# Fitting a minibinder to a cAMP-binding domain

A phenylalanine juts from a target helix in the middle of this binding site, with two helices of the binder lying over it. The target is a cAMP-binding domain from Bacillales, of the kind found in CRP and in regulatory subunits of cAMP-dependent protein kinases. The binder has 81 residues. Every structure and effect described here is a model's prediction, and none has been checked by experiment.

Target sequence: MKFLSDQAVNTTYLEQIQMKYKLSNCKIRWLEFTSGELICQQGNPLEYIYFLVKGKVKIYTTSPEGRQLIVAFNRPLEVFGDVELIQNGHLLNTVEAVTPIVVGRISVIEANRLRATSDLDSTLLDIVSRKFLTKSTTLSFHLLHPTDVRFASYLYSITHDENGNCVQKKIASKDLKEIAGFINTTVRHQNRILHSFQKEGIIERIRGGLLLKSPSQLKDKANDNLYEIQ

Starting binder: HISQEDVKEIVDFLERFMDLTKLEGGRLFVTEKELDEEEKEFNDIMNDIGNKTLKELVELKKNFMDFLPVLKAFVKKQAAQ

The two are predicted to dock like this:
């Protein structure tokens, strides 16, 4: 991660945060994370509330056995640490950068000051309600959609930025092994899907992973069922 | 408006509910009886909150009630296997 000066960030980011979350007179520090870096780690103490203003993240939990279960993919504008702030608890999920991202952050002390000095409770309820909808939609997606749709959706989400532009066409073998866990399937079933997608020209096996050949066909296979929160 | 205590009660319920209904190894381990009990608890919480016309509460109730049938259908389908 790298701190950004106020001069290095888009001047509208602060205005967007303040308008959406009804915040004023708050000290926001700006940070940049590269793809694969963790913003939040499950089980750690809550120290900051984060506002995603650029890029895409994935949110997941890790079981005691080491299995990762996807909760959501998030695009701007979103907040992290709000649930844990309300609960006065430790971080519930891991948040990982899928693309390069920019976040604004405020300390928990500052966040609690804002809650005490302004009427943010309706805003907090709106945030919780939308996060519940996302979590329930993601689980419903897992329960109602076939594995090839879920695989295509996940692969799309890690290869495209927040604007739907394909920014990553190579998927390393390490990342492929993770996908089966995230979408609740077996490696054997995933390998059958990979074989089918290769025959259709969607992907190609390469040394060390796979190459996404047709982003448009991949999106069609996902049938507009994405793991992403609006 | 809604109090911080009411927001915390809602959040605590929702987080416990999502943990109860988590998918492990492609299966749900919650029962239909447990889902009925959780529905009752949710309704009790919502009824204790005075401002039932608050937009955020109306939307949350809708979302919760839309989600329950999906869970119950899956649990029932799973039991038939």

That phenylalanine is the target's F132. Each variant below makes two replacements in the binder, always building on the best design so far.

## Helix 1 and the loop beyond it

Binder M18 rests against the target's F132 and K135, while E34 has no lasting contact. What impact do M18T and E34Q have on binding? Predicted strength falls sharply, so the starting design stays. T18 only grazes those two residues, Q34 remains out of contact, and binder L28 loses the target's L143. Threonine is probably too short to cover the aromatic ring.

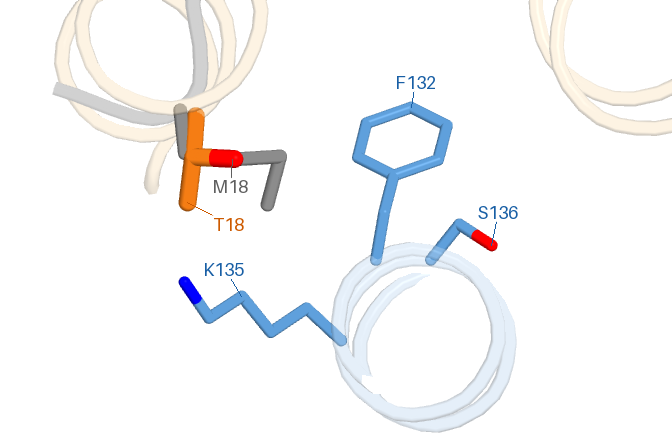
M18T beside target F132, K135 and S136, with the old side chain gray, the new one orange and target residues blue. Throughout, dashed lines are the polar contacts of just the one model drawn; the text follows the consensus of the predictions, so the two can differ.

Binder D12 hydrogen-bonds to the target's Q87, and L23 lies against its L139, H142, L143 and N184. Do D12E and L23Q reduce binding? Yes, the model predicts a large drop, and both are discarded. E12 loses the bond to Q87. Q23 gives up L143 but forms hydrogen bonds to H142 and N184. These evidently do not compensate, though either replacement could be responsible.

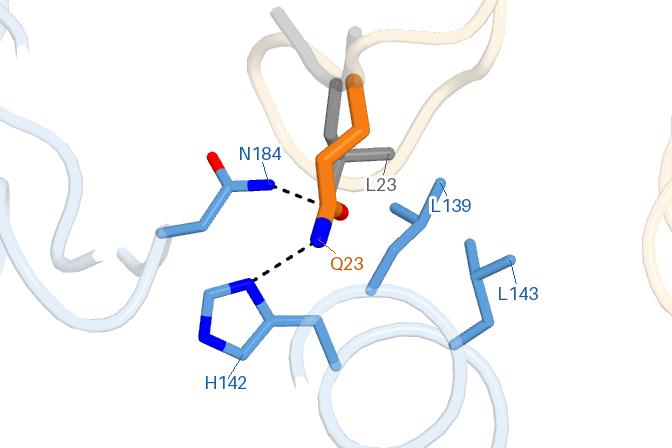
L23Q with target L139, H142, L143 and N184.

Binder V11 nestles among the target's I86, Q87 and V128, and L57 touches its L125. Are V11W and L57I a good idea or a bad one? A bad one: computed affinity plunges, and neither is kept. The binder shifts, putting W11 against the target's S140 and pulling helix 1 off I86. Tryptophan is likely too bulky for the space that valine fills.

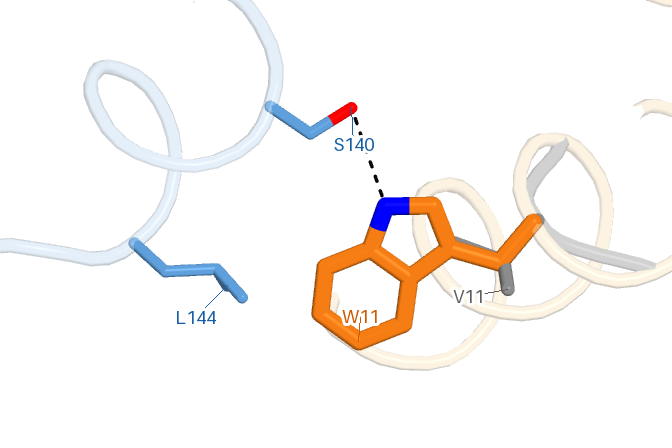
V11W in superimposed models, with target S140 and L144.

Binder V7 contacts the target's I86 and D121, and L28 its L143. Suppose we introduce V7Y and L28F: what happens? Predicted binding decreases steeply, so we leave them behind. The binder docks differently, with Y7 at the target's S140 and L144 and F28 at its L125. One or both rings may not fit the original arrangement.

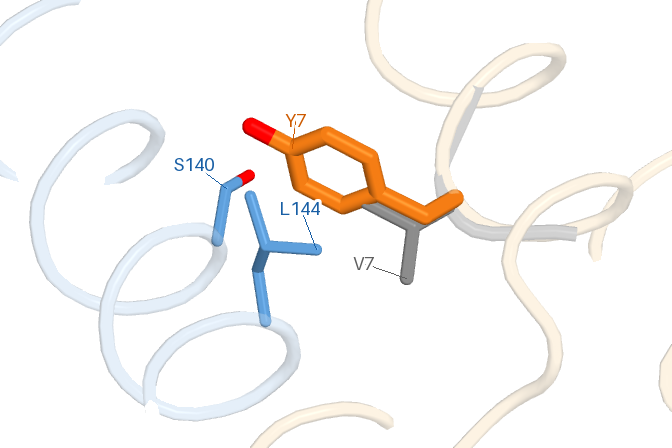
V7Y in superimposed models, with target S140 and L144.

## The face of helix 3

Binder S3 just brushes the target's D121, whereas L60 sits on its S129 and F132. How do S3V and L60E affect binding strength? It is predicted to fall a long way, and the pair is rejected. The model finds no convincing placement for the binder. The likelier cause is L60E, which would bury a charge beside a nonpolar ring.

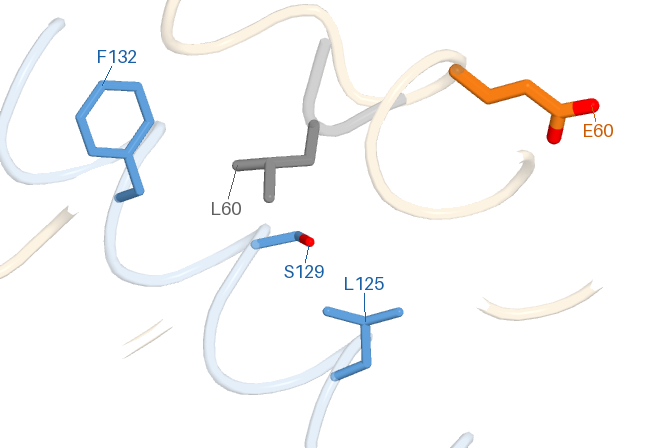
L60E in superimposed models, with target L125, S129 and F132.

Binder L60 again starts on the target's S129 and F132, and F74 lies against its L143. Do L60I and F74Y weaken binding? No, predicted binding holds, and with no gain the starting design remains. I60 keeps S129 and trades F132 for the target's L125, while Y74 still meets L143. Both retain a nonpolar surface, which may be all these spots need.

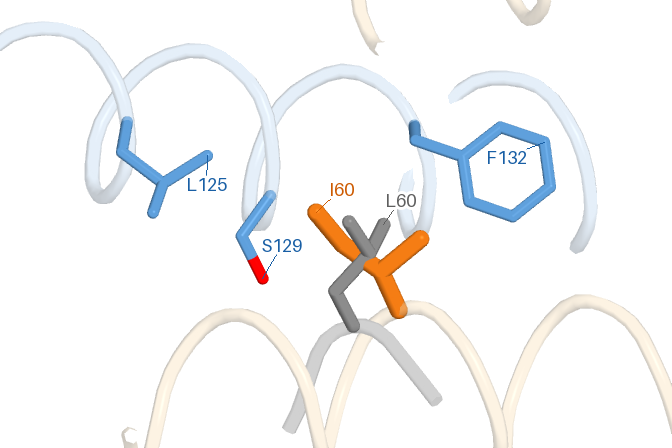
L60I with target L125, S129 and F132.

Binder Q4 touches the target's R115 and D121, hydrogen-bonding to the R115 backbone. Binder E56 lies on the target's L125, close to the like charge of its D126. Would Q4K and E56Q be a good move or a bad one? Neither, really: modelled binding holds steady, and they are not adopted. K4 keeps the backbone bond. Q56 removes the repulsion and bonds to the target's S122, but the hydrogen bonds from binder residues 56 and 1 to the target's S129 and D119 disappear. Gains and losses may cancel.

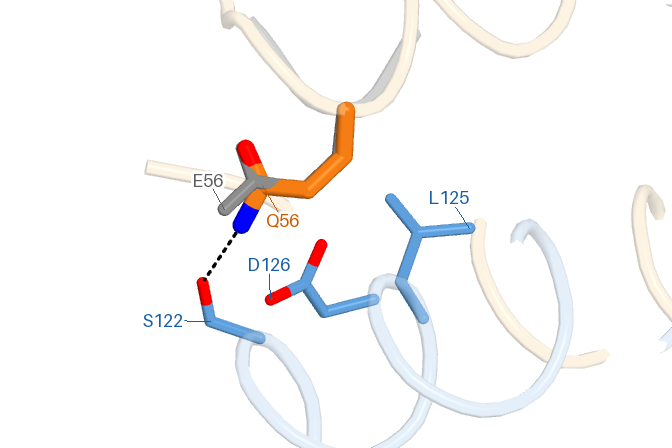
E56Q with target S122, L125 and D126.

Binder L54 skims the target's S122 and L125, and V70 leans on its S140 and L144. If we make L54Q and V70H, what becomes of binding? It decreases in the model, so the starting design stands. Q54 stays marginal, and H70 makes no consistent contact. Losing the valine's nonpolar fit against L144 is a plausible explanation.

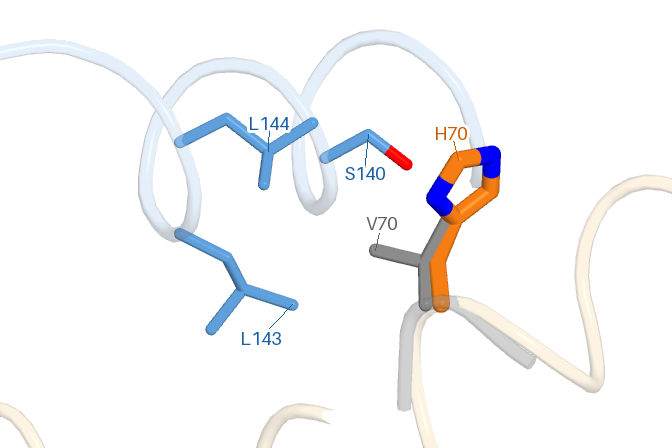
V70H with target S140, L143 and L144.

## Helices 1 and 3 side by side

Binder I10 touches the target's L125, while E15 rests on its V83 and forms a salt bridge with its K135. What is the effect of I10V and E15D? Predicted binding strength decreases, and both are dropped. V10 still reaches L125, but D15 exchanges its former partners for a hydrogen bond to the target's Q87. Aspartate, one carbon shorter, probably cannot span the distance to the lysine.

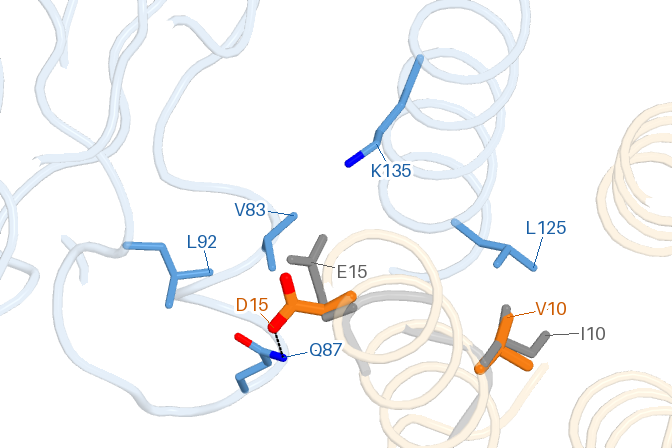
E15D and I10V with target V83, Q87, L92, L125 and K135.

Binder V7 sits by the target's I86 and D121, and M18 by its F132 and K135. Do V7L and M18F reduce binding? No, they are predicted to increase it, and this variant becomes the best design so far. L7 keeps both partners and also reaches the target's L124 and L125, while F18 covers F132 and K135. Leucine seems to fill a nonpolar hollow more fully, and phenylalanine offers ring-to-ring packing. Their separate contributions are unknown.

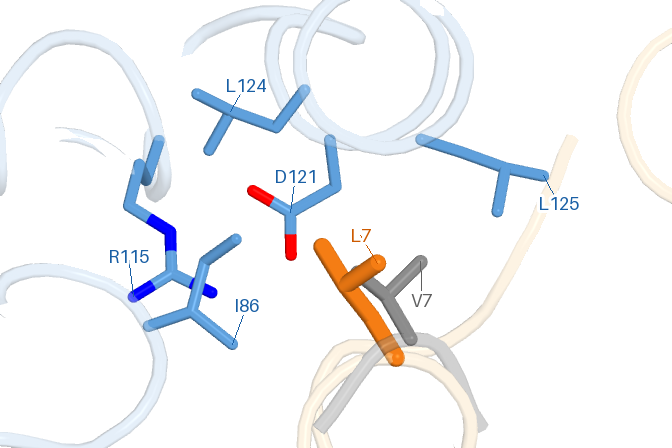
V7L with target I86, R115, D121, L124 and L125.

In this design, binder K8 lies along the target's Q87, and L28 touches its L143. Is it wise or unwise to try K8F and L28M? Unwise, by the prediction: binding drops heavily, and neither is retained. No reliable docking emerges, so there are no new contacts to explain the loss. A rigid ring may suit the polar Q87 less well than a flexible lysine does.

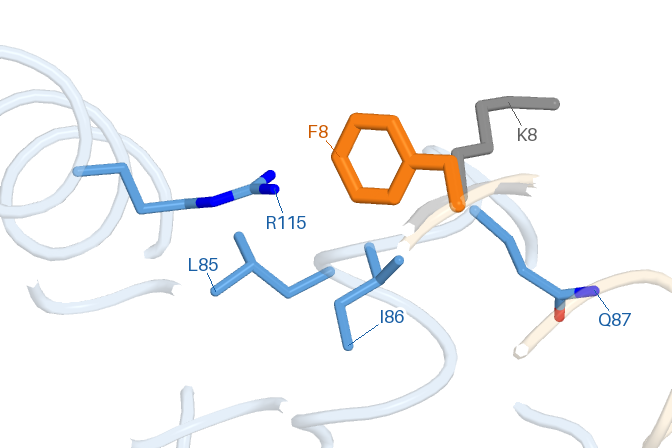
K8F in superimposed models, with target L85, I86, Q87 and R115.

Binder E56 still lies on the target's L125 and near its acidic D126, and N63 contacts its F132 and L133. What follows if we introduce E56G and N63H? Predicted binding increases, giving a new best design so far that carries both along with L7 and F18. The G56 backbone hydrogen-bonds to D126, H63 keeps the asparagine's partners, and binder L54 settles onto L125. Removing the charge earlier, with E56Q alongside Q4K, brought no gain, so a closer approach allowed by glycine, or the histidine's ring, may matter more.

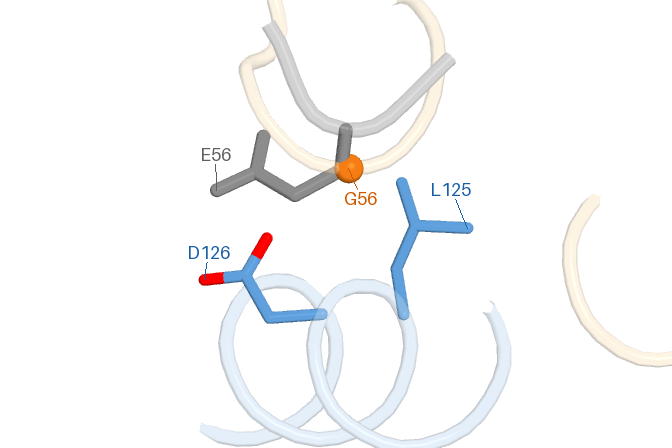
E56G with target L125 and D126.

## The flanks of the interface

Binder L7 is cradled by the target's I86, D121, L124 and L125, and L23 meets its L139, H142, L143 and N184. What impact do L7I and L23D have? Computed binding strength is essentially unaffected, and both leucines stay. I7 keeps the same partners, while D23 touches L143 and hydrogen-bonds to N184. Position 23 can apparently accept a polar residue, which shifts suspicion toward D12E in the earlier pairing with L23Q.

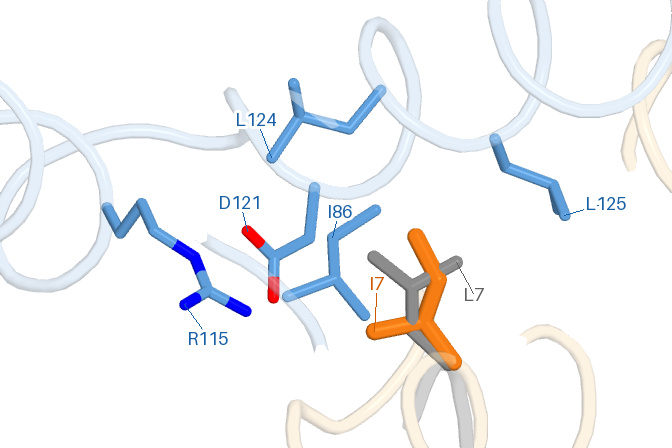
L7I with target I86, R115, D121, L124 and L125.

Binder L23 spans the target's L139, H142, L143 and N184, and F64 rests on its F132. Do L23M and F64W cost any affinity? No, it holds about level in the model, and the best design so far is unchanged. M23 retains only L143, again suggesting that this loop position is forgiving. W64 keeps an aromatic ring against F132.

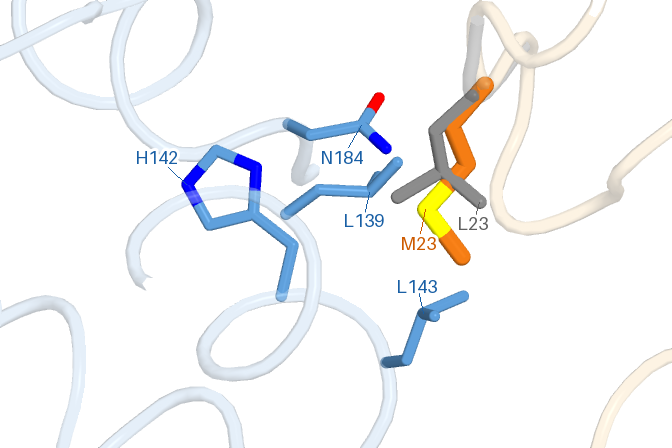
L23M with target L139, H142, L143 and N184.

Binder K55 hardly reaches the target's D126, and F64 contacts its F132. Is pairing K55R with F64W helpful or harmful? Neither: predicted binding barely moves, so the pair is set aside. R55 gains a salt bridge to D126, and W64 again meets F132. A salt bridge at the edge may add little because water already satisfies both charges.

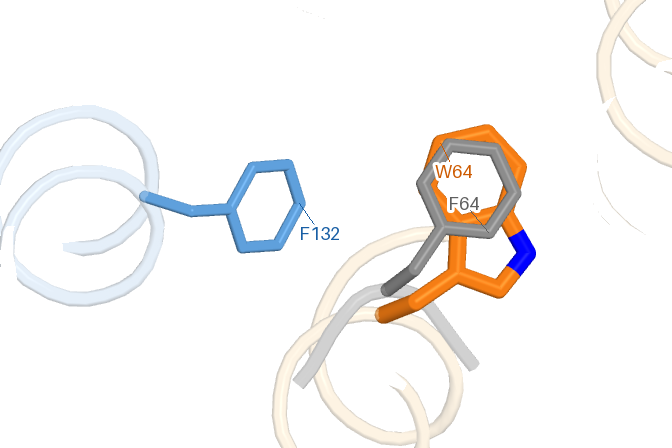
F64W with target F132.

## Helix 1 and the target's V83 to Q87 stretch

Binder E15 touches the target's V83 and L92 and pairs with its K135, while the G56 backbone bonds to its D126. Say we introduce E15Y and G56L: how does binding respond? It is predicted to decrease greatly, and both are rejected. The model cannot place the binder with any certainty. Tyrosine cannot form the salt bridge, and leucine may obstruct the close approach at position 56, so either could be the cause.

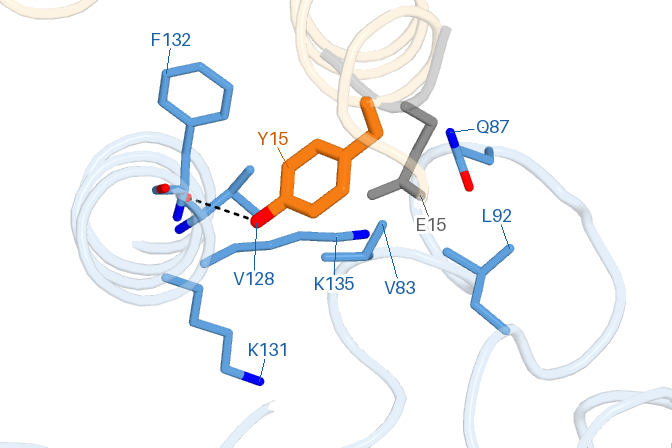
E15Y with target V83, Q87, L92, V128, K131, F132 and K135.

Binder L7 fits among the target's I86, D121, L124 and L125, and V11 among its I86, Q87 and V128. What do L7F and V11I do to binding strength? The modelled strength decreases, and the smaller residues stay. Both new side chains keep the old partners, and F7 adds V128, yet binder E15 loses the target's V83 and K135. The extra bulk may nudge helix 1 out of position.

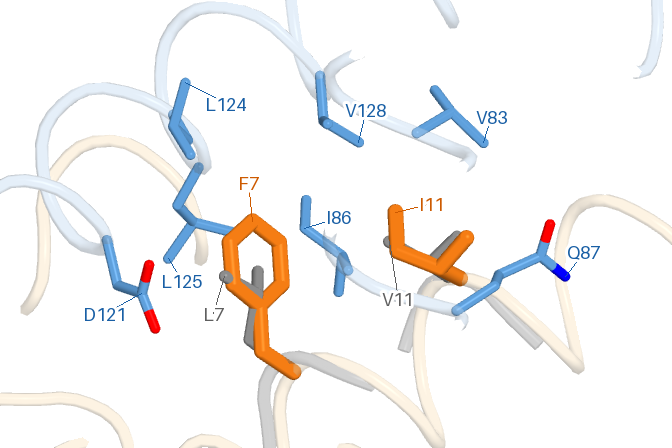
L7F and V11I with target V83, I86, Q87, D121, L124, L125 and V128.

Binder L7 starts from that same hollow beside the target's D121, and L57 from its L125. Do L7D and L57I reduce binding? Yes, the prediction is weaker binding, and neither is carried forward. I57 keeps L125, but D7 loses the leucine's packing and brings a negative charge close to D121. Repulsion and an unfilled hollow probably act together.

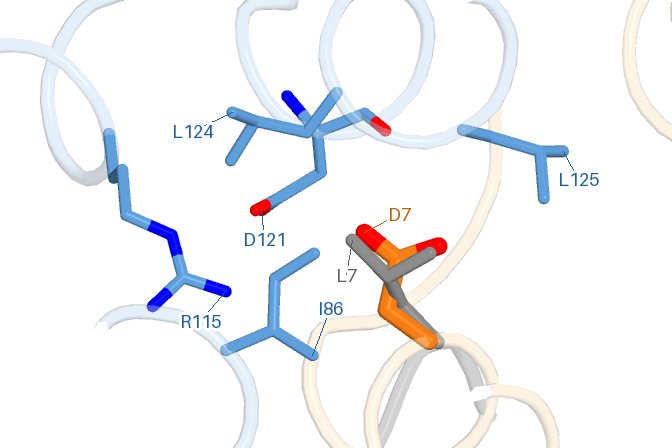
L7D with target I86, R115, D121, L124 and L125.

## What the target wants

The best design overall carries V7L, M18F, E56G and N63H. It is predicted to bind far better than the starting design, with a confidently modelled interface.

Its sequence: HISQEDLKEIVDFLERFFDLTKLEGGRLFVTEKELDEEEKEFNDIMNDIGNKTLKGLVELKKHFMDFLPVLKAFVKKQAAQ

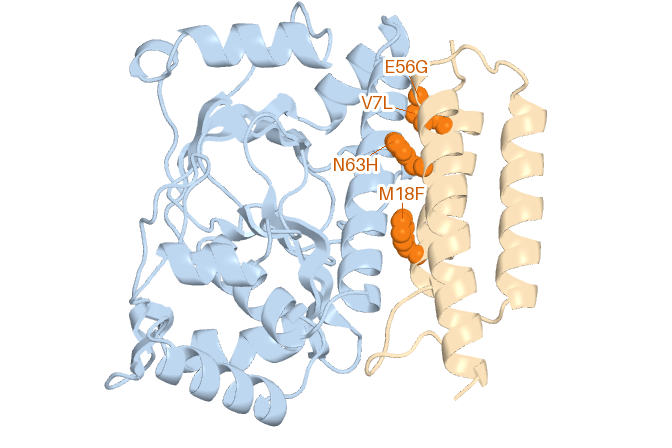
The whole complex, with the target pale blue, the binder pale orange and side chains that differ from the start as orange spheres.

The predictions favor a nonpolar seam along the target helix running from D121 to L144. Binder L14, F17, F18, L60, H63, F64 and F67 surround the target's F132, while binder L28, V70 and F74 cover its L143 and L144. Position 18 appears to need a large nonpolar side chain, position 60 takes leucine or isoleucine, and position 64 accepts phenylalanine or tryptophan.

Near the target's I86, the model prefers a measured fit: leucine or isoleucine at binder position 7 and valine at 11. It also favors keeping binder D12 bonded to the target's Q87, binder E15 paired with its K135, and glycine at position 56 beside its D126. Binder positions 23 and 55 seem more flexible.

Because replacements came in pairs, the warnings are inferences. The predictions argue against aromatic bulk at positions 7, 8 and 11, acids at 7 and 60, shorter side chains at 15 and 18, and histidine at 70. Extra hydrogen bonds or salt bridges at the rim do not reliably improve predicted binding.